Scientist: The target is a response regulator receiver protein from Geobacteraceae: MRSLIVDDDDIGRLMLATFLEDFGPCDQAENGQQALDLIDAATAEGNSYNLICLDIVMPVMDGTTTLRGIRERDQKQGGRTKVFMISACSSPEDIQDAFFEGDCDDYVVKPFQREAVSQMLQRHKLI

The starting binder is a nanobody, numbered sequentially along its chain: QVQLAESGGGLVQAGGSLRLSCAASGRTLSLLVLGWFRQAPGKERDFVAGIWWDDGDTYYADSVKGRFTITRDNYKNTLYLQMDSLKPEDTAVYYCKGDNYRYDLDSQRSVWGQGTLVTVSS

Predicted starting complex, target first:
């Protein structure tokens, strides 16, 4: 598995990264623009990400805008990247926006548990 | 808002132990997650360990796993870093950081402590 975590909250991002690195390389981005640049670079290398964990609220480019950019790239390549949205709260509006506008594959509410993330990875056949 | 103050740094021999403290004050209910970072001379600031404020699940950088323990004291609103089996490469300024719940970009995102120096002599 090759993963990308996109979150401007560095403690939570780094904590999730230490967990995901048990399953393969894990890259990090602090905003949506960095994420799209990394995605483009990985595609150009022939080693695209299997999973993207994407925070909703970020500076520069937010998660919903970033998710649209990911899906545009998926459409051009004829694939579908797994995208888990990350939220600091279970606000129905944030969750609805991610599902209705961006078509994400699942969501994680902070604070998240190691076991809960592991179960999500298994449900999505990533591990 | 929230303020963080580290203490407990100092000089210690290799193989020794030290406990750092990070006292949180102010609006501490806004905190989502706390962590320790360190910056060795001439190096970038590196993640050491993190803990969710409420439920206590913990994460460690590989370089400190099995040697360092992060904990929280619910009565004192204090974060700890117990550092055992210290090595000269653990020498750094150690920083406590807290990230708040963030529902929009106008909220205070995070807070850093002032840092505390740990020197591990061989």
């Amino acid at each position: 598995m090759r993963s990308l975590i996109v979150d401007d909250d560095d403690i939570g991002r780094l904590m999730l990264a230490t967990f995901l690195e048990d399953f393969g390389p894990c890259d990090q981005a602090e905003n949506g623009q960095q994420a799209l640049d990394l995605i483009d670079a990985a595609t150009a290398e022939g080693n695209s990400y299997n999973l993207i964990c994407l925070d909703i609220v970020m500076p520069v480019m937010d998660g919903t805008t970033t998710l649209r950019g990911i899906r545009e790239r998926d459409q051009k390549q004829g694939g579908r990247t797994k995208v888990f949205m990350i939220s600091a709260c279970s606000s129905p509006e944030d969750i609805q926006d991610a599902f209705f506008e961006g078509d994400c594959d699942d969501y994680v509410v902070k604070p998240f548990q190691r076991e809960a993330v592991s179960q999500m990875l298994q449900r999505h056949k990533l591990i | 808002q929230v303020q963080l103050a580290e203490s407990g740094g100092g000089l210690v021999q290799a193989g020794g132990s030290l406990r750092l403290s990070c006292a949180a004050s102010g609006r501490t209910l806004s905190l989502l997650v706390l962590g320790w970072f360190r910056q060795a001379p001439g190096k970038e600031r590196d993640f050491v360990a993190g803990i969710w404020w409420d439920d206590g699940d913990t994460y460690y950088a590989d370089s400190v796993k099995g040697r360092f323990t992060i904990t929280r004291d619910n009565y004192k609103n204090t974060l700890y870093l117990q550092m055992d089996s210290l090595k000269p490469e653990d020498t750094a300024v150690y920083y406590c950081k807290g990230d708040n719940y963030r529902y929009d970009l106008d909220s205070q995102r995070s807070v850093w402590g002032q840092g505390t120096l740990v020197t591990v002599s061989s």

Where do they meet?

Colleague: All structures and binding effects here are computed predictions, not laboratory measurements. The binder's Phe37, Phe47, Trp52 and Tyr59 cover a hydrophobic patch around target Ile11, Leu14 and Met15. Its CDR2 loop reaches target Lys110 through Arg114, while CDR3 faces the acidic Asp8, Asp9 and Asp10.

Scientist: What does the first round, V33L+D99N+R102D+D104E, do?

Colleague: Binder Val33 contacts target Ile11 and Met15, Asp99 hydrogen-bonds to Ile11's backbone, Arg102 pairs with Asp8, and Asp104 grazes Val57. Predicted binding is greatly reduced. No reliable pose emerges to show which replacement matters.

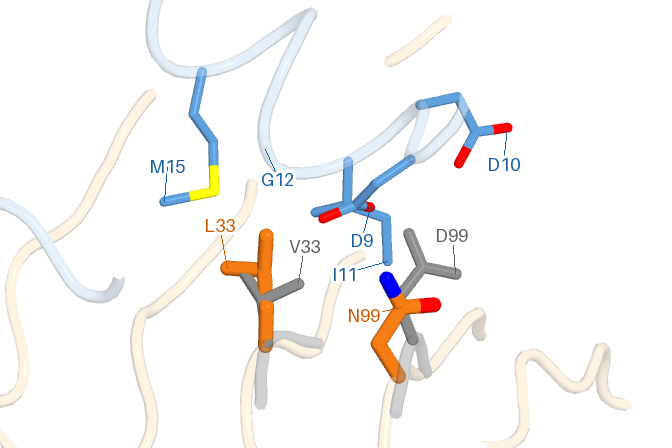
D99N and V33L overlaid on the earlier pose near target Asp9, Ile11 and Met15, with old side chains gray, new ones orange and target residues blue. These views use one predicted model apiece and draw its polar contacts as dashes; the description keeps to bonds found in a majority of the models.

Scientist: And D57E+R109E?

Colleague: Binder Asp57 hydrogen-bonds to target Arg114's backbone, and Arg109 forms a salt bridge with Asp8. The pair is predicted to impair binding. Glu57 keeps the bond and touches target Gln113, but Glu109 loses contact, perhaps repelled by the aspartates.

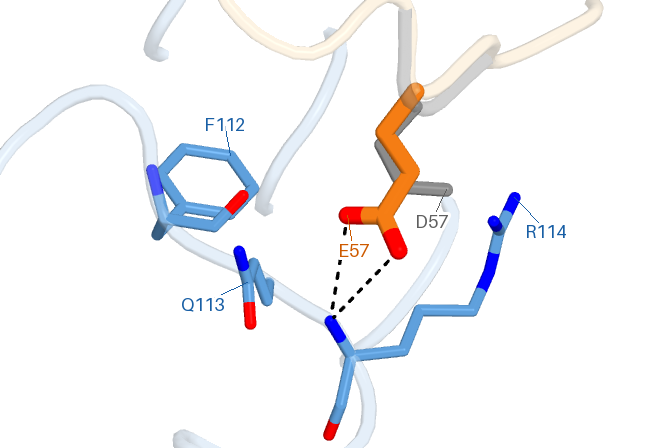
D57E beside target Phe112, Gln113 and Arg114.

Scientist: What about Q108L?

Colleague: Gln108, in CDR3, has no lasting target contact. The replacement is predicted to be tolerated, but is not kept. Leucine makes none either, which probably explains the result.

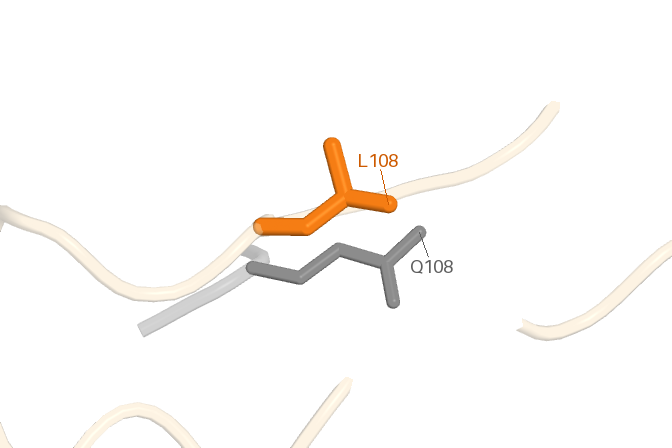
Q108L, with no target residue close enough to draw.

Scientist: How does L34F+K97Y fare?

Colleague: Leu34, in CDR1, grazes target Ile11, while CDR3's Lys97 lies against Ile11 and pairs with Asp10. This is predicted to be severely damaging. The pose becomes uncertain, possibly through added bulk or the lost salt bridge.

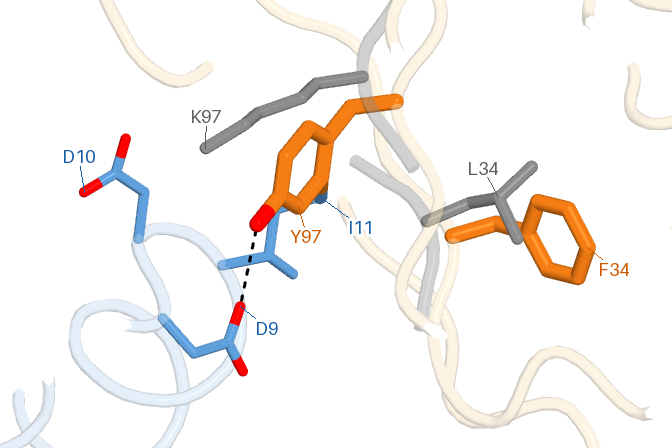
K97Y and L34F near target Asp9, Asp10 and Ile11.

Scientist: And L34R+D57L+G98A+R102L?

Colleague: Binder Leu34 and Gly98 skim target Ile11, Asp57 bonds to Arg114's backbone, and Arg102 pairs with Asp8. Predicted binding is sharply reduced, without a dependable pose. A charge near hydrophobic Ile11 may contribute, though nothing isolates it.

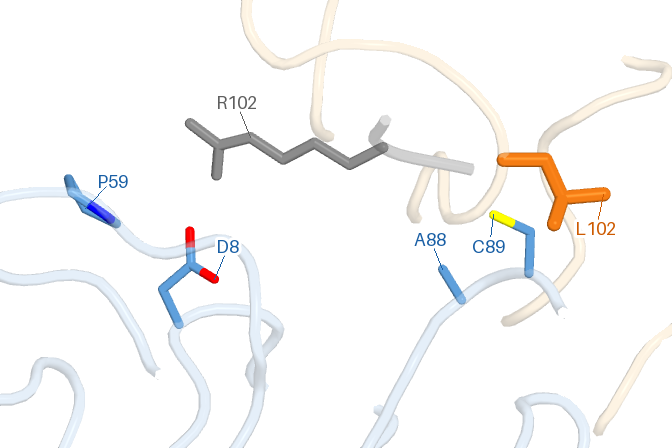
R102L overlaid on the earlier pose near target Asp8, Pro59 and Ala88.

Scientist: What happens with G98Q+D99K+R102L+R109F?

Colleague: In CDR3, Gly98 and Asp99 adjoin target Ile11, and both arginines pair with Asp8. The set is predicted to impair binding severely. No clear pose remains to explain why, and the start is still the best design so far.

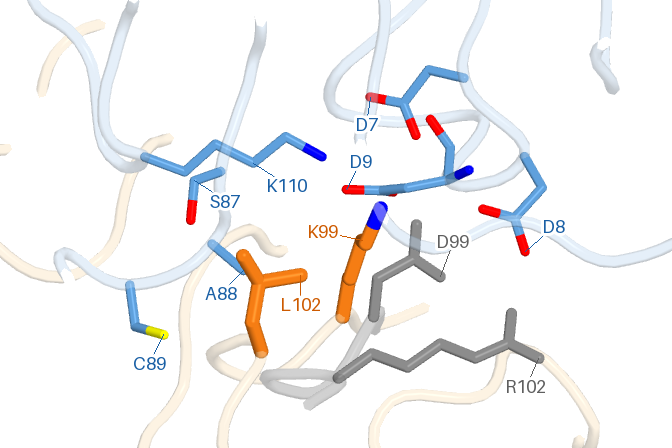
D99K and R102L overlaid on the earlier pose near target Asp8, Asp9 and Lys110.

Scientist: And R109H alone?

Colleague: Binder Arg109 has that salt bridge to target Asp8. Replacing it is predicted to be advantageous, and this carries forward. His109 hydrogen-bonds to target Asp9, which also gains a salt bridge from binder Arg102. A compact hydrogen-bonding side chain may fit this acidic loop better.

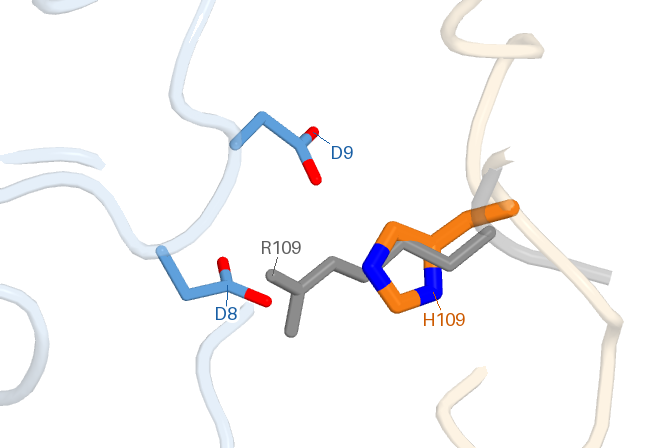
R109H beside target Asp8 and Asp9.

Scientist: What does V33S+D57E do on that background?

Colleague: Binder Val33 touches target Ile11 and Met15, while Asp57 now meets Gln113 as well as Arg114's backbone. Predicted binding is improved, and both replacements stay. Ser33 retains only Ile11, while Glu57 adds packing and a salt bridge with Arg114. Binder Trp52 also gains contact with target Gly12. Glutamate's longer reach plausibly helps, but the two effects cannot be separated.

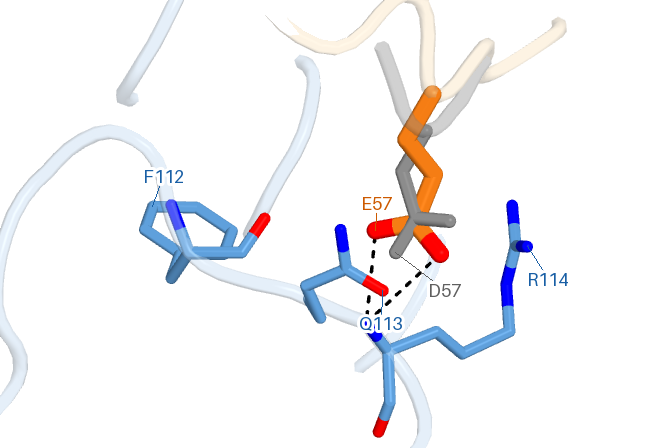
D57E beside target Phe112, Gln113 and Arg114.

Scientist: How about L34M+D99S+R102D+H109E?

Colleague: Binder Leu34 brushes target Ile11, Asp99 bonds to the Asp10 and Ile11 backbone, Arg102 pairs with Asp8, and His109 bonds to Asp9. This round is predicted to be damaging. Met34 still brushes Ile11 and Ser99 bonds to Asp9, but Asp102, Glu109 and nearby Leu105 disengage. Two new acids facing an acidic surface may push CDR3 away.

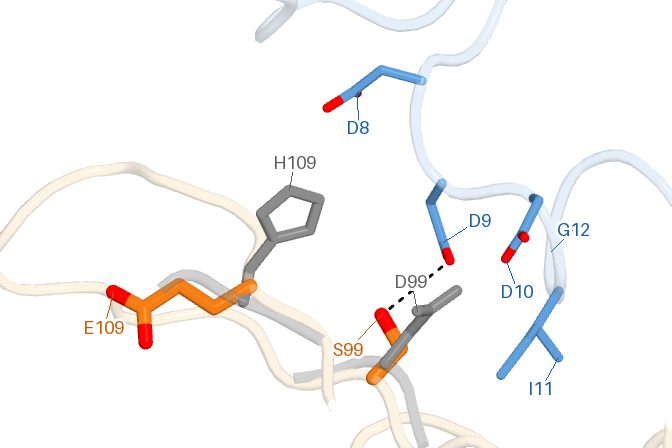
D99S and H109E near target Asp8, Asp9 and Asp10.

Scientist: And T58A?

Colleague: Thr58, in CDR2, hydrogen-bonds through its backbone to target Arg114. Predicted binding is essentially unchanged, so threonine stays. Alanine makes the same bond, suggesting the side chain matters little.

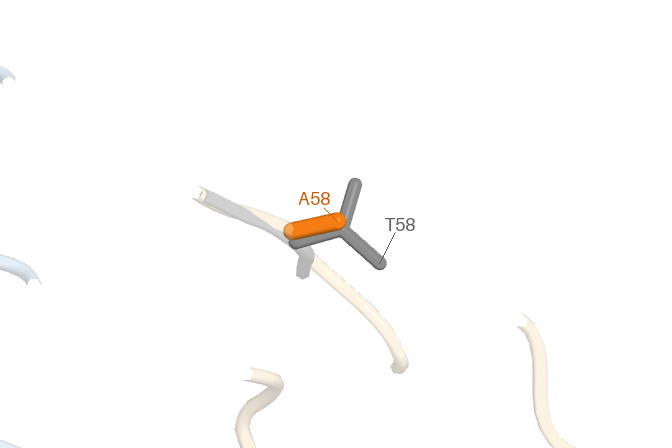
T58A, with no target residue close enough to draw.

Scientist: What about G50S?

Colleague: Gly50, also in CDR2, lightly touches target Met15. Serine is predicted to be highly damaging. The binder has no convincing placement, perhaps because even a small side chain lacks room here.

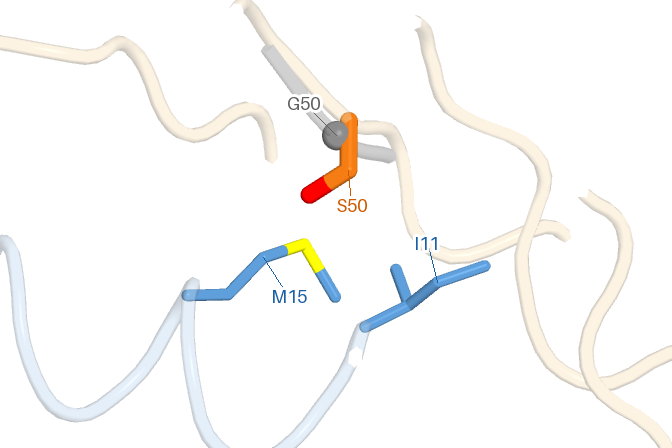
G50S overlaid on the earlier pose near target Ile11 and Met15.

Scientist: And G50R+E57N+G98Q+H109L?

Colleague: The binder glycines skim target Met15 and Ile11, respectively; Glu57 pairs with Arg114, and His109 bonds to Asp9. Predicted binding is greatly reduced, with no trustworthy pose. Crowding at position 50 would fit the previous round, though the other replacements may contribute.

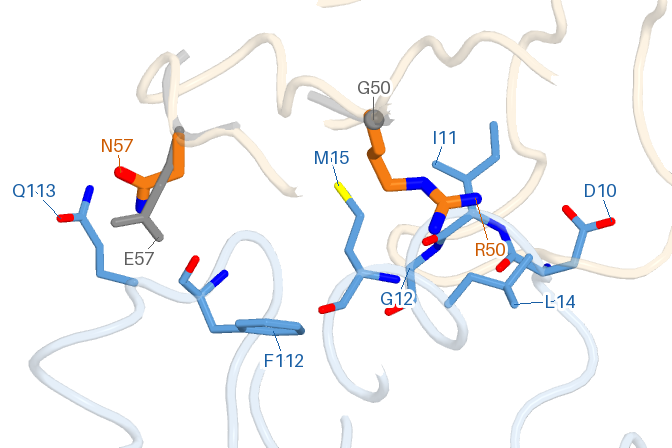
E57N and G50R overlaid on the earlier pose near target Ile11, Met15 and Gln113.

Scientist: What comes of D54S+T58A+D99S+S107R?

Colleague: Binder Asp54 and Ser107 lack stable contacts, Thr58 bonds to target Arg114, and Asp99 holds the target backbone close to Asp9's like charge. The combination is predicted to improve binding and becomes the best design so far. Ser99 hydrogen-bonds to Asp9, while His109 loses that bond. Ser54 grazes target Pro111, Ala58 keeps its backbone bond, and Arg107 stays free. Relieving repulsion is a plausible reason, though no replacement earns sole credit.

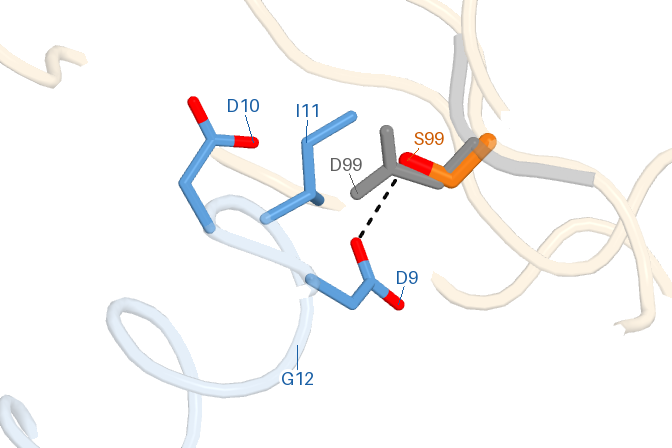
D99S near target Asp9, Asp10 and Ile11.

Scientist: And L34M+Q108L?

Colleague: Binder Leu34 just reaches target Ile11, and Gln108 has no steady partner. The pair is predicted to be tolerated, but is not adopted. Met34 behaves like leucine. Leu108 rests against target Asp9, while binder Arg102 releases Asp8 and Val57, so the rearrangement appears to bring no net benefit.

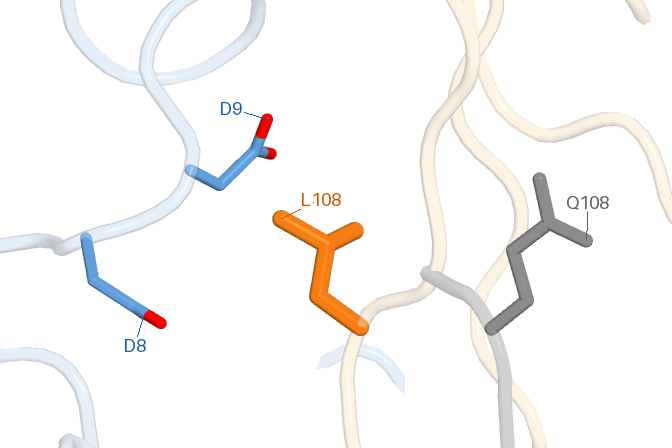
Q108L near target Asp8 and Asp9, with the old binder overlaid on the new pose.

Scientist: What does R102D do alone?

Colleague: Binder Arg102 pairs with target Asp8, touches Val57 and bonds to its backbone. Predicted binding is about unchanged, and arginine stays. Asp102 makes no lasting contact, and binder Leu105 leaves target Val57 and Pro59. The contacts don't explain this tolerance, but it suggests R102D alone does not account for the earlier setbacks.

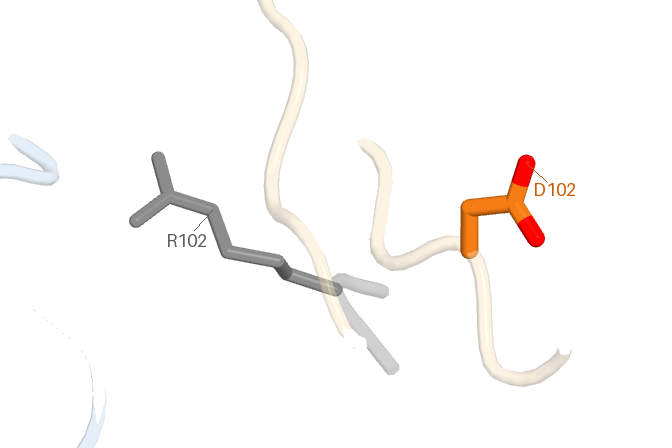
R102D, with the old binder overlaid on the new pose and no target residue close enough to draw.

Scientist: And G35Y?

Colleague: Gly35, in CDR1, makes glancing contact with target Ile11. Tyrosine is predicted to impair binding drastically. No credible pose results, probably because the ring crowds the interface.

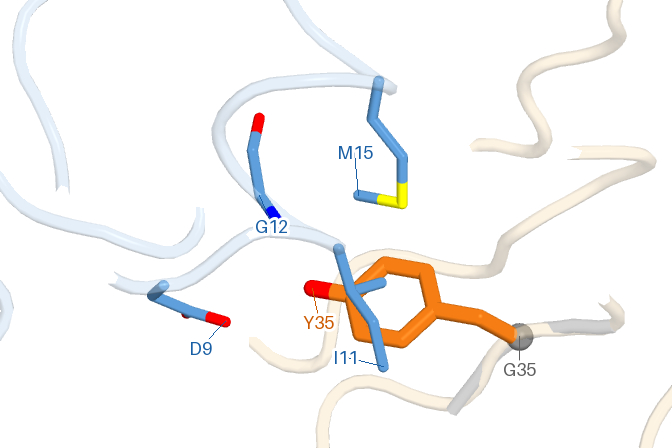
G35Y overlaid on the earlier pose near target Ile11, Gly12 and Met15.

Scientist: Which design is best overall?

Colleague: The one carrying V33S+D54S+D57E+T58A+D99S+S107R+R109H, with a confidently modelled interface and predicted binding far better than the start's: QVQLAESGGGLVQAGGSLRLSCAASGRTLSLLSLGWFRQAPGKERDFVAGIWWSDGEAYYADSVKGRFTITRDNYKNTLYLQMDSLKPEDTAVYYCKGSNYRYDLDRQHSVWGQGTLVTVSS

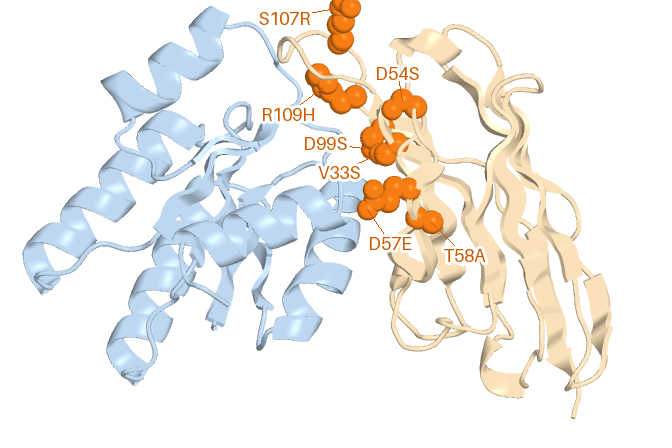
The final complex, with the target pale blue, the binder pale orange and side chains differing from the start as orange spheres.

Scientist: So what does this target want from a binder?

Colleague: The predictions favor a hydrophobic center with polar edges. Aromatic binder residues Phe37, Phe47, Trp52 and Tyr59 cover target Ile11, Leu14 and Met15, although no round varies them. On one side, binder Glu57 supplies an acid long enough to pair with target Arg114, while position 58 contributes its backbone. On the other, the favored design meets the target's aspartates with positive Lys97, small neutral Ser99 and nearby histidine at 109. Binder Arg102 looks well connected, yet appears replaceable.

The predictions argue against putting acids at both binder positions 102 and 109, or aromatic rings at 34 and 97 together. They also favor keeping glycine at 35 and 50, where the binder seems to need room for target Ile11 and Met15.